Substitutions in a nanobody against a cupin domain

A phenylalanine sits in a loop of the target, a cupin type-2 domain-containing protein, at the head of a short aromatic run. The site spans this loop, its acidic continuation and nearby strands bearing charged and hydrophobic side chains. All structures and binding outcomes described here were computed, and none was measured.

Target sequence: MPDNLFTALPALDPQAAEQFDDLLRRPGLRIERIVSSGQASPPDFWYDQDEGEWVVVLSGSAGLRLEHEAEPRVLRPGDHLDIPPNCRHRVEWTEAGVTTVWLAVFYDA

Starting nanobody: QLQLVESGGGLVQAGGSMRLSCAASRNKQFALMGWHRQAPGKQRELVAKIAFDEPEYADSVKGRFTISRDNTKNTVYLQMNSLKVEDTAVYYCAAGSGRSYFDYWGQGTQVTVSS

Predicted structure:
Amino acid sequence: MPDNLFTALPALDPQAAEQFDDLLRRPGLRIERIVSSGQASPPDFWYDQDEGEWVVVLSGSAGLRLEHEAEPRVLRPGDHLDIPPNCRHRVEWTEAGVTTVWLAVFYDA
Amino acid sequence: QLQLVESGGGLVQAGGSMRLSCAASRNKQFALMGWHRQAPGKQRELVAKIAFDEPEYADSVKGRFTISRDNTKNTVYLQMNSLKVEDTAVYYCAAGSGRSYFDYWGQGTQVTVSS
Repeated sequence: MPDNLFTALPALDPQAAEQFDDLLRRPGLRIERIVSSGQASPPDFWYDQDEGEWVVVLSGSAGLRLEHEAEPRVLRPGDHLDIPPNCRHRVEWTEAGVTTVWLAVFYDA
Repeated sequence: QLQLVESGGGLVQAGGSMRLSCAASRNKQFALMGWHRQAPGKQRELVAKIAFDEPEYADSVKGRFTISRDNTKNTVYLQMNSLKVEDTAVYYCAAGSGRSYFDYWGQGTQVTVSS
């Protein structure tokens, strides 16, 4: 049976930490599954990564804010985004009451 | 260049306490901060990490060590209580821009616990 990104999902608990699973690691590349259930980035926190990040929402939905944009981007299943190195971003929301599954690919610039 | 600078190490008697501090040289937000240690002849091991405000500890230190952070000072702390000789090691500060990977490492500070 093939491995599946939708198995072993935690129960819905917005007070719990998001789940991060390291799926693949190679020089210059890593792939993570991220599981959210209503969590958001802490107030005034912005990610600022030396790696680029290509991310897709596979289920659920999220609002991802890029610092230079006035509004968050709404990502629904199948929506994806390339976040270049040092592009400041934050997760403003993930859909409450729903499991959101993200796949993130981090790559060297 | 961003640097992580540890302080607070030294010599302490078994049963004693010690607090390590680590500050970043530049104002950069980290999702992840933590402490690793390496005893002579052993591999470096995670001691404690804190992702945003959520701590996680190695089993060998749980209940004795407390990790905390001050985001306004870009500083992480390790309060070490009930120290044992086996806690003797070089302690390394580490930080990551994301929540799952340490991108930056300090040079380490020696902690020696005498019996």

In the starting model, the nanobody's CDR1 and CDR2 lay against the target loop around F45, while CDR3 reached across to target F20, R25 and E32. Each step was made on the baseline, the best design up to that point, and compared with it.

Step 1 was F52A in CDR2, where the phenylalanine had rested against target P42 and F45. The result was a large predicted loss. The variant could not be placed on the target with confidence, which suggested that a methyl group could not replace the ring's broad contact with the loop.

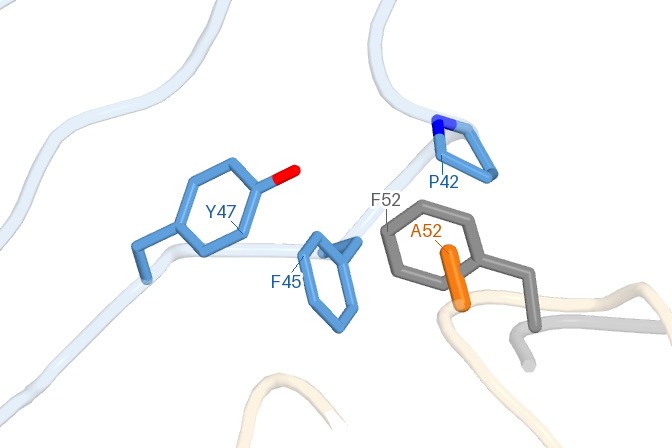
F52A beside target P42, F45 and Y47, with the old side chain gray, the new one orange and target residues blue. Here and below, any dashes link polar atoms that lie close in one sampled model; some don't hold up in repeat predictions, and the text doesn't count them.

Step 2, F30D, changed a CDR1 residue that only grazed target F45. It also gave a large predicted loss, and no reliable complex emerged. So light a contact hardly explained this; a hydrophobic residue here may support the shape of CDR1 in a way that a carboxylate cannot.

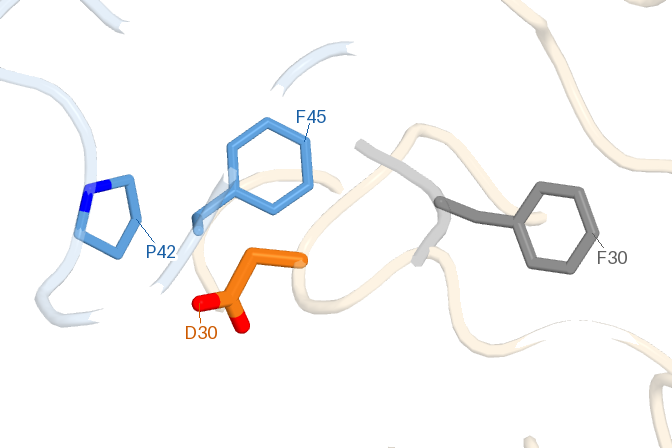
F30D, laid onto the earlier design's pose, near target P42 and F45.

In step 3, Y101E replaced a CDR3 tyrosine lying against target R25. Predicted binding was about the same, and the baseline stayed. The glutamate formed salt bridges with target R25 and R30, while binder K28 paired with target D48 and binder A31 met target Y47. The cost of stripping water from the charges may have offset the new attraction.

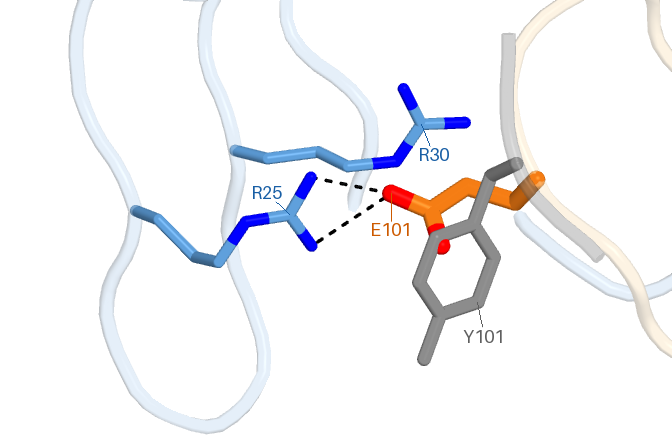
Y101E with target R25 and R30.

Step 4 combined Q29M/F30L/F52W/Y101S. Binder Q29 had hydrogen-bonded to the backbone of target D44 and W46 and touched target F45. Binder F30 had brushed that same ring, F52 had covered target P42 and F45, and Y101 had met target R25. A large predicted loss followed, with no dependable placement. Lost hydrogen bonds or crowding by tryptophan were plausible causes, but neither was isolated.

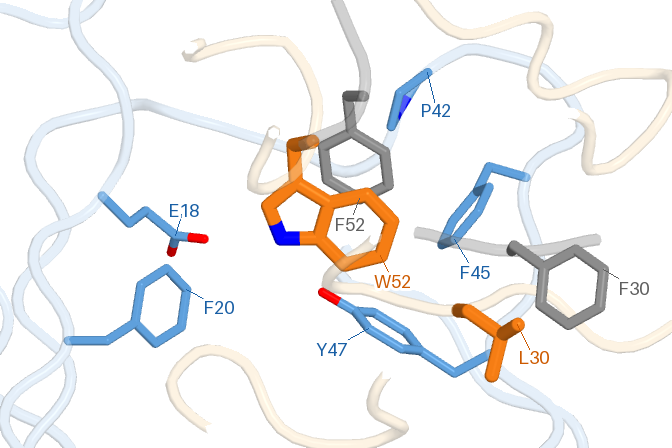
F52W and F30L near target F20, P42, F45 and Y47.

Step 5 tried F30I at the position skimming target F45. The prediction was essentially unchanged, and the substitution was not kept. Isoleucine made equally faint contact. Binder R26 and K28 gained salt bridges to target D50, and binder S97 lost its hydrogen bond to the target D48 backbone. Set beside F30D, this suggested that hydrophobicity mattered more than aromaticity at position 30.

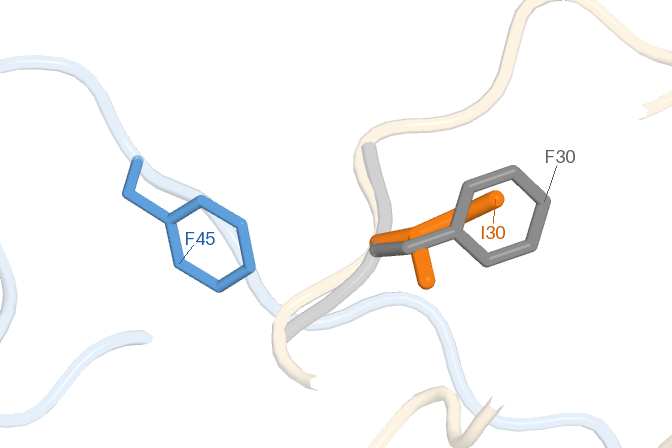
F30I beside target F45.

Step 6 was S97M in CDR3, where serine had bonded to the target D48 backbone and touched target Q49. This brought a predicted loss. The pose became uncertain, possibly because methionine was too long for a position so close to the target's main chain.

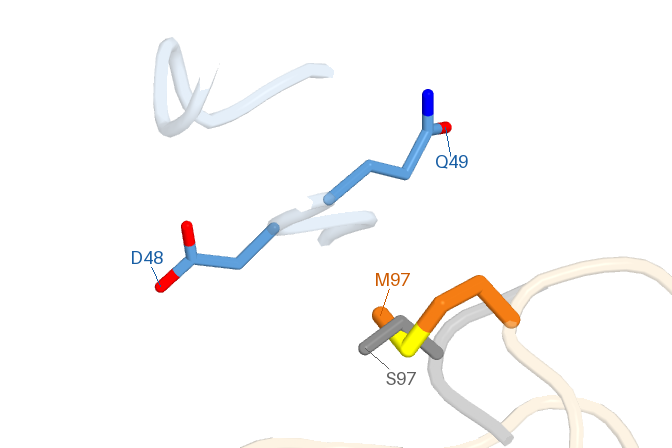
S97M with target D48 and Q49.

In step 7, E54F replaced a CDR2 glutamate that scarcely reached target A17. It produced a large predicted gain and became the baseline. The ring lay across target Q15, A16 and A17, and binder R99 gained a hydrogen bond to target Y47. The alanines probably offered a nonpolar surface better suited to a phenyl ring than to a charge.

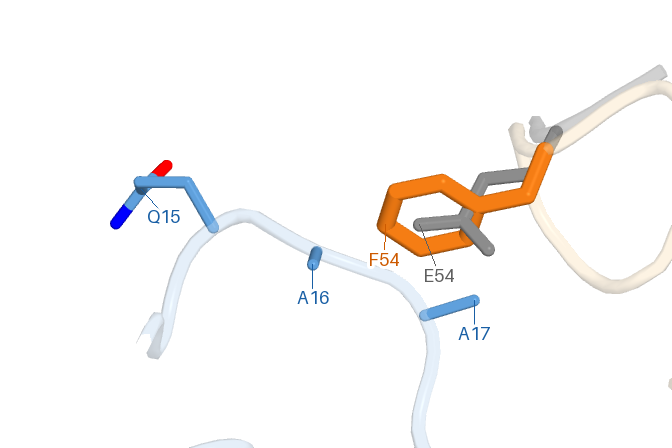
E54F with target Q15, A16 and A17.

Step 8 introduced A31L/S100L/Y101Q/Y104I. In the baseline, A31 touched target F45, S100 met target F20 and hydrogen-bonded to target E32, Y101 lay against target R25 and R30, and Y104 bonded to target D50. The set gave a large predicted loss and no trustworthy pose. Added bulk and the removal of hydroxyl partners for the target's acids could each have contributed.

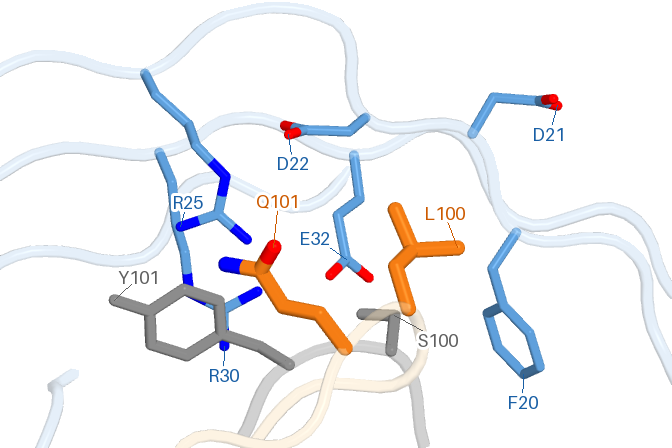
S100L and Y101Q near target F20, R25, R30 and E32.

Step 9, R99K, altered a CDR3 arginine that formed a salt bridge with target E18, lay against target F20 and Y47, and hydrogen-bonded to the latter. The outcome was a predicted loss. Lysine retained all of these interactions, so the contacts did not explain the difference.

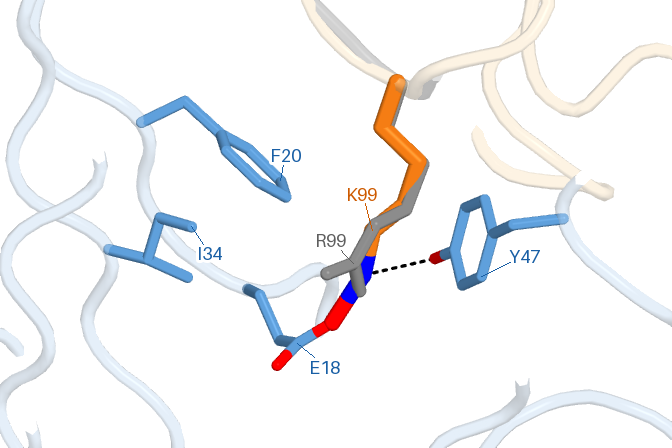
R99K among target E18, F20, I34 and Y47.

Step 10 made D53E in CDR2, at a residue with no consistent target contact. Predicted binding held level, and the baseline was retained. Glutamate found no steady partner either, as might be expected for a conservative change outside the contact surface.

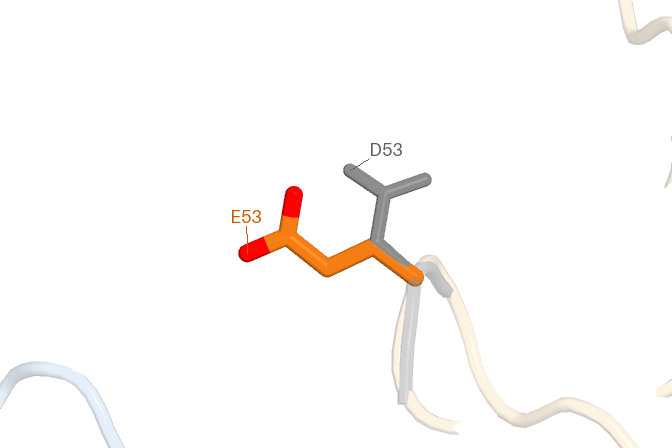
D53E, with no target residue near enough to draw.

Step 11 was K28R in CDR1, where lysine had hydrogen-bonded to the target D48 backbone. A large predicted loss resulted. Arginine touched target D48 and paired with target D50, but the backbone bonds from binder positions 28 and 97 disappeared, and binder A31 shifted from target F45 to Y47. The bulkier charged group may have disturbed how CDR1 sat along the loop.

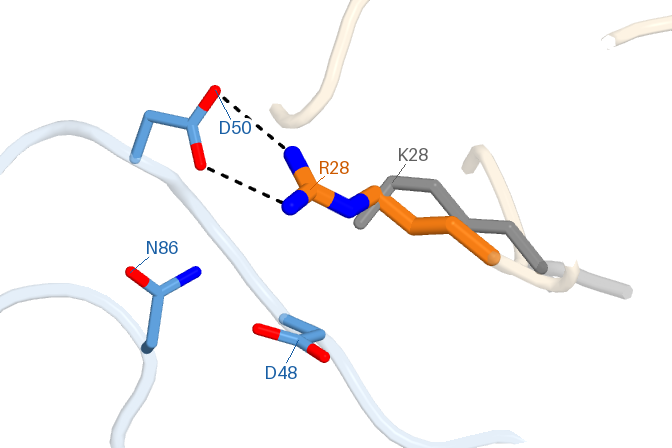
K28R with target D48, D50 and N86.

In step 12, R99L replaced the arginine engaging target E18, F20 and Y47. The predicted loss was large. Leucine kept only the contact with target F20, and seemingly offered nothing to make up for leaving E18 and Y47.

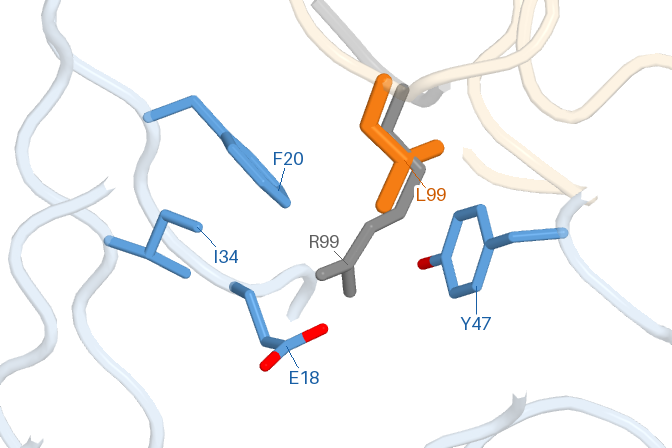
R99L among target E18, F20, I34 and Y47.

Step 13, G98T, added a side chain where CDR3 had only skirted target Y47 and Q49. This gave a predicted gain and was carried forward with E54F. Threonine hydrogen-bonded to target R30 and nestled against target Q49 and F106, although binder R99 lost its packing against target Y47. The small side chain probably filled space that glycine had left empty.

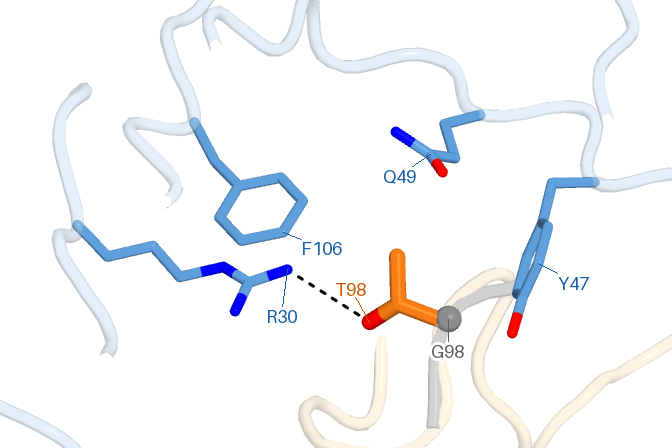
G98T with target R30, Y47, Q49 and F106.

Step 14 combined F30L/S97A/R99P/Y101N. Beforehand, F30 grazed target F45, S97 engaged target D48 and Q49, R99 contacted target E18, F20 and Y47, and Y101 rested on target R25 and R30. Together they yielded a predicted gain, and all entered the baseline.

Binder L30 remained marginal to the interface, and A97 kept contact with target Q49 without the backbone bond. P99 sat against target F20 and Y47 with no salt bridge, while N101 hydrogen-bonded to target R25 and touched target R30. Binder K28 added packing with target D48 and a salt bridge to target D50, and binder T98 left target F106. Proline may have stiffened CDR3 while covering the tyrosine that leucine had missed, but no single substitution could be credited.

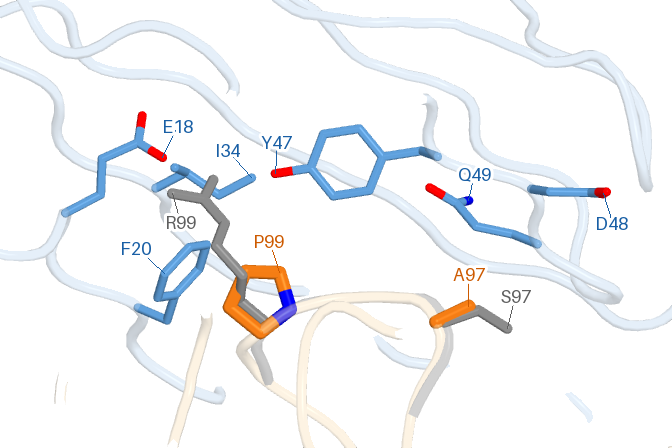
R99P and S97A near target E18, F20, Y47, D48 and Q49.

Step 15 was Y104H, at the CDR3 tyrosine hydrogen-bonded to target D50. There was no appreciable predicted change, and tyrosine stayed. Histidine hardly reached the aspartate, implying that this bond contributed little.

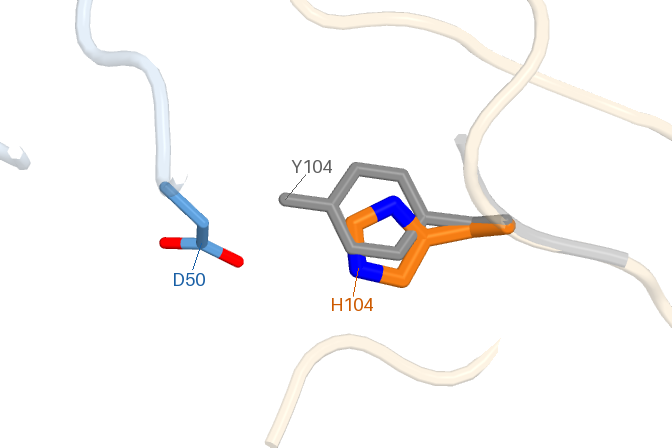
Y104H beside target D50.

In step 16, Q29P replaced the glutamine that touched target F45 and bonded to the backbone of target D44 and W46. The prediction came out about even, leaving the baseline in place. Proline lost those bonds but lay against target F45, W46 and D48, and binder K28 traded packing with target D48 for a salt bridge. The new contacts may have compensated.

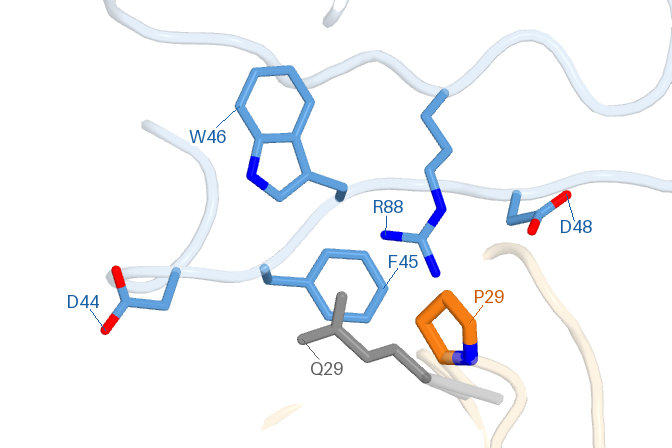
Q29P with target D44, F45, W46 and D48.

Step 17 introduced K28D/A97S/P99V/S100K. K28 had engaged target D48 and D50, A97 target Q49, P99 target F20 and Y47, and S100 target F20 and E32. The combination showed a large predicted loss and could not be positioned reliably. Aspartate facing the acidic loop and lysine near the target's arginines could both have been repelled, though their effects were not separated.

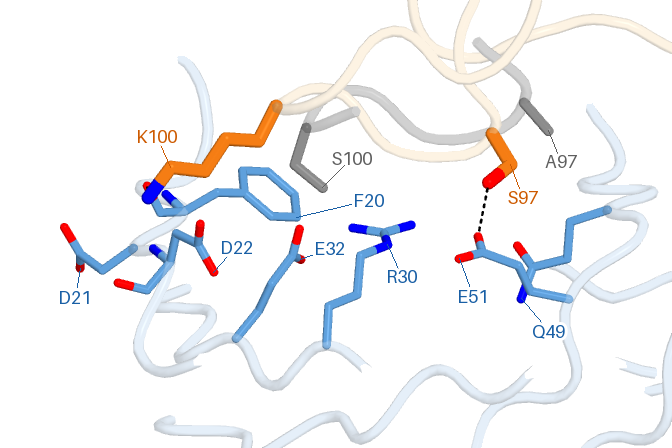
S100K and A97S near target F20, R30, E32 and Q49.

Step 18, A31F, enlarged a CDR1 residue that now only brushed target F45 and Y47. It led to a predicted loss. The ring did contact target P42, F45 and Y47, but binder F52 lost its own contact with target Y47. The added bulk probably competed for a surface that was already occupied.

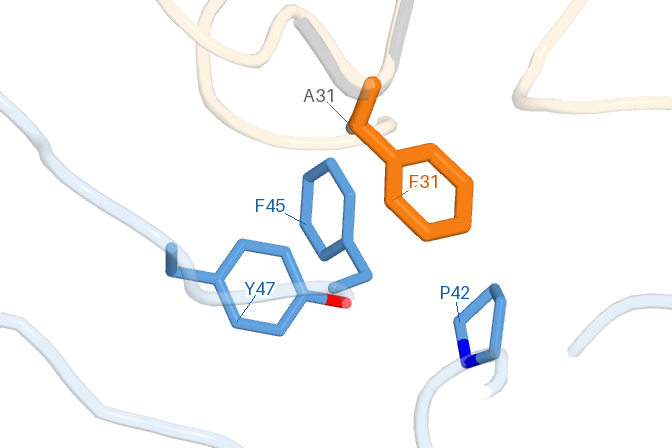
A31F with target P42, F45 and Y47.

Step 19 made Q29N/F54Y/T98R/N101Y. Q29 had contacted target D44 through W46, F54 target Q15 through A17, T98 target Q49, and N101 target R25 and R30. The result was a large predicted loss. N29 lacked the bond to target D44, Y54 bonded to the target Q15 backbone, and Y101 lay against target R25 and R30. R98 reached target Y47, Q49 and F106 and paired with target E53, but also came close to target R30. That repulsion may have outweighed the added contacts, although the other substitutions could have shared in the loss.

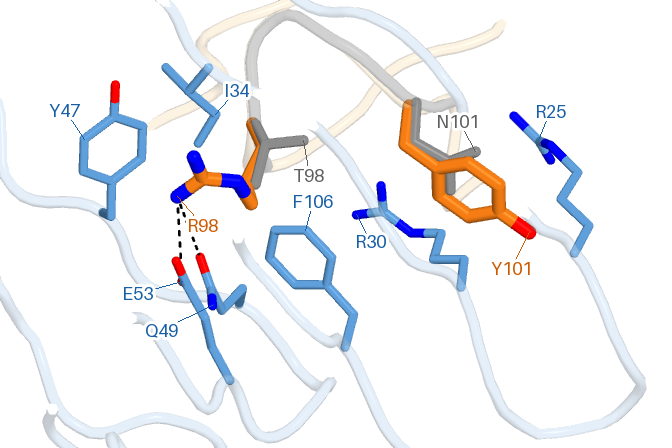
T98R and N101Y near target R25, R30, Y47, Q49, E53 and F106.

The best design was the baseline from step 14, carrying F30L/E54F/S97A/G98T/R99P/Y101N. It had a confidently modelled interface and represented a large predicted gain over the start.

Final nanobody: QLQLVESGGGLVQAGGSMRLSCAASRNKQLALMGWHRQAPGKQRELVAKIAFDFPEYADSVKGRFTISRDNTKNTVYLQMNSLKVEDTAVYYCAAGATPSNFDYWGQGTQVTVSS

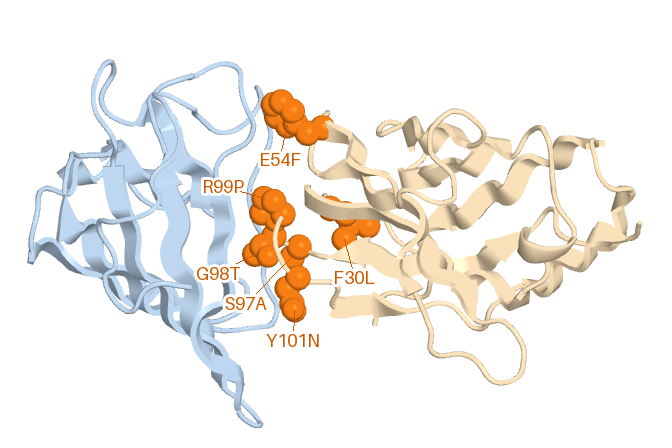
The final complex, with the target pale blue, the nanobody pale orange and side chains that differ from the start as orange spheres.

Overall, the predictions favored a binder with phenylalanines in CDR2: F52 against target P42, F45 and Y47, and F54 across target Q15 to A17. In CDR1 they favored K28 beside target D48 and D50, a hydrophobic residue at 30 and a small one at 31, with either glutamine or proline at 29. In CDR3 they favored a small residue at 97 and threonine at 98, both against target Q49. Position 99 did best when covering target F20 and Y47, as arginine or, within the step 14 combination, as proline. Binder S100 bonded to target E32 but was never varied alone, while positions 53, 101 and 104 tolerated the single substitutions tried.

The predictions disfavored removing the ring at binder position 52, placing an acid at 30, adding bulk at 31 or 97, and using arginine at 28 or lysine or leucine at 99. Extra salt bridges were no reliable route to better predicted binding, and the gains traceable to single substitutions came from uncharged side chains settling onto target surface that had been left almost untouched.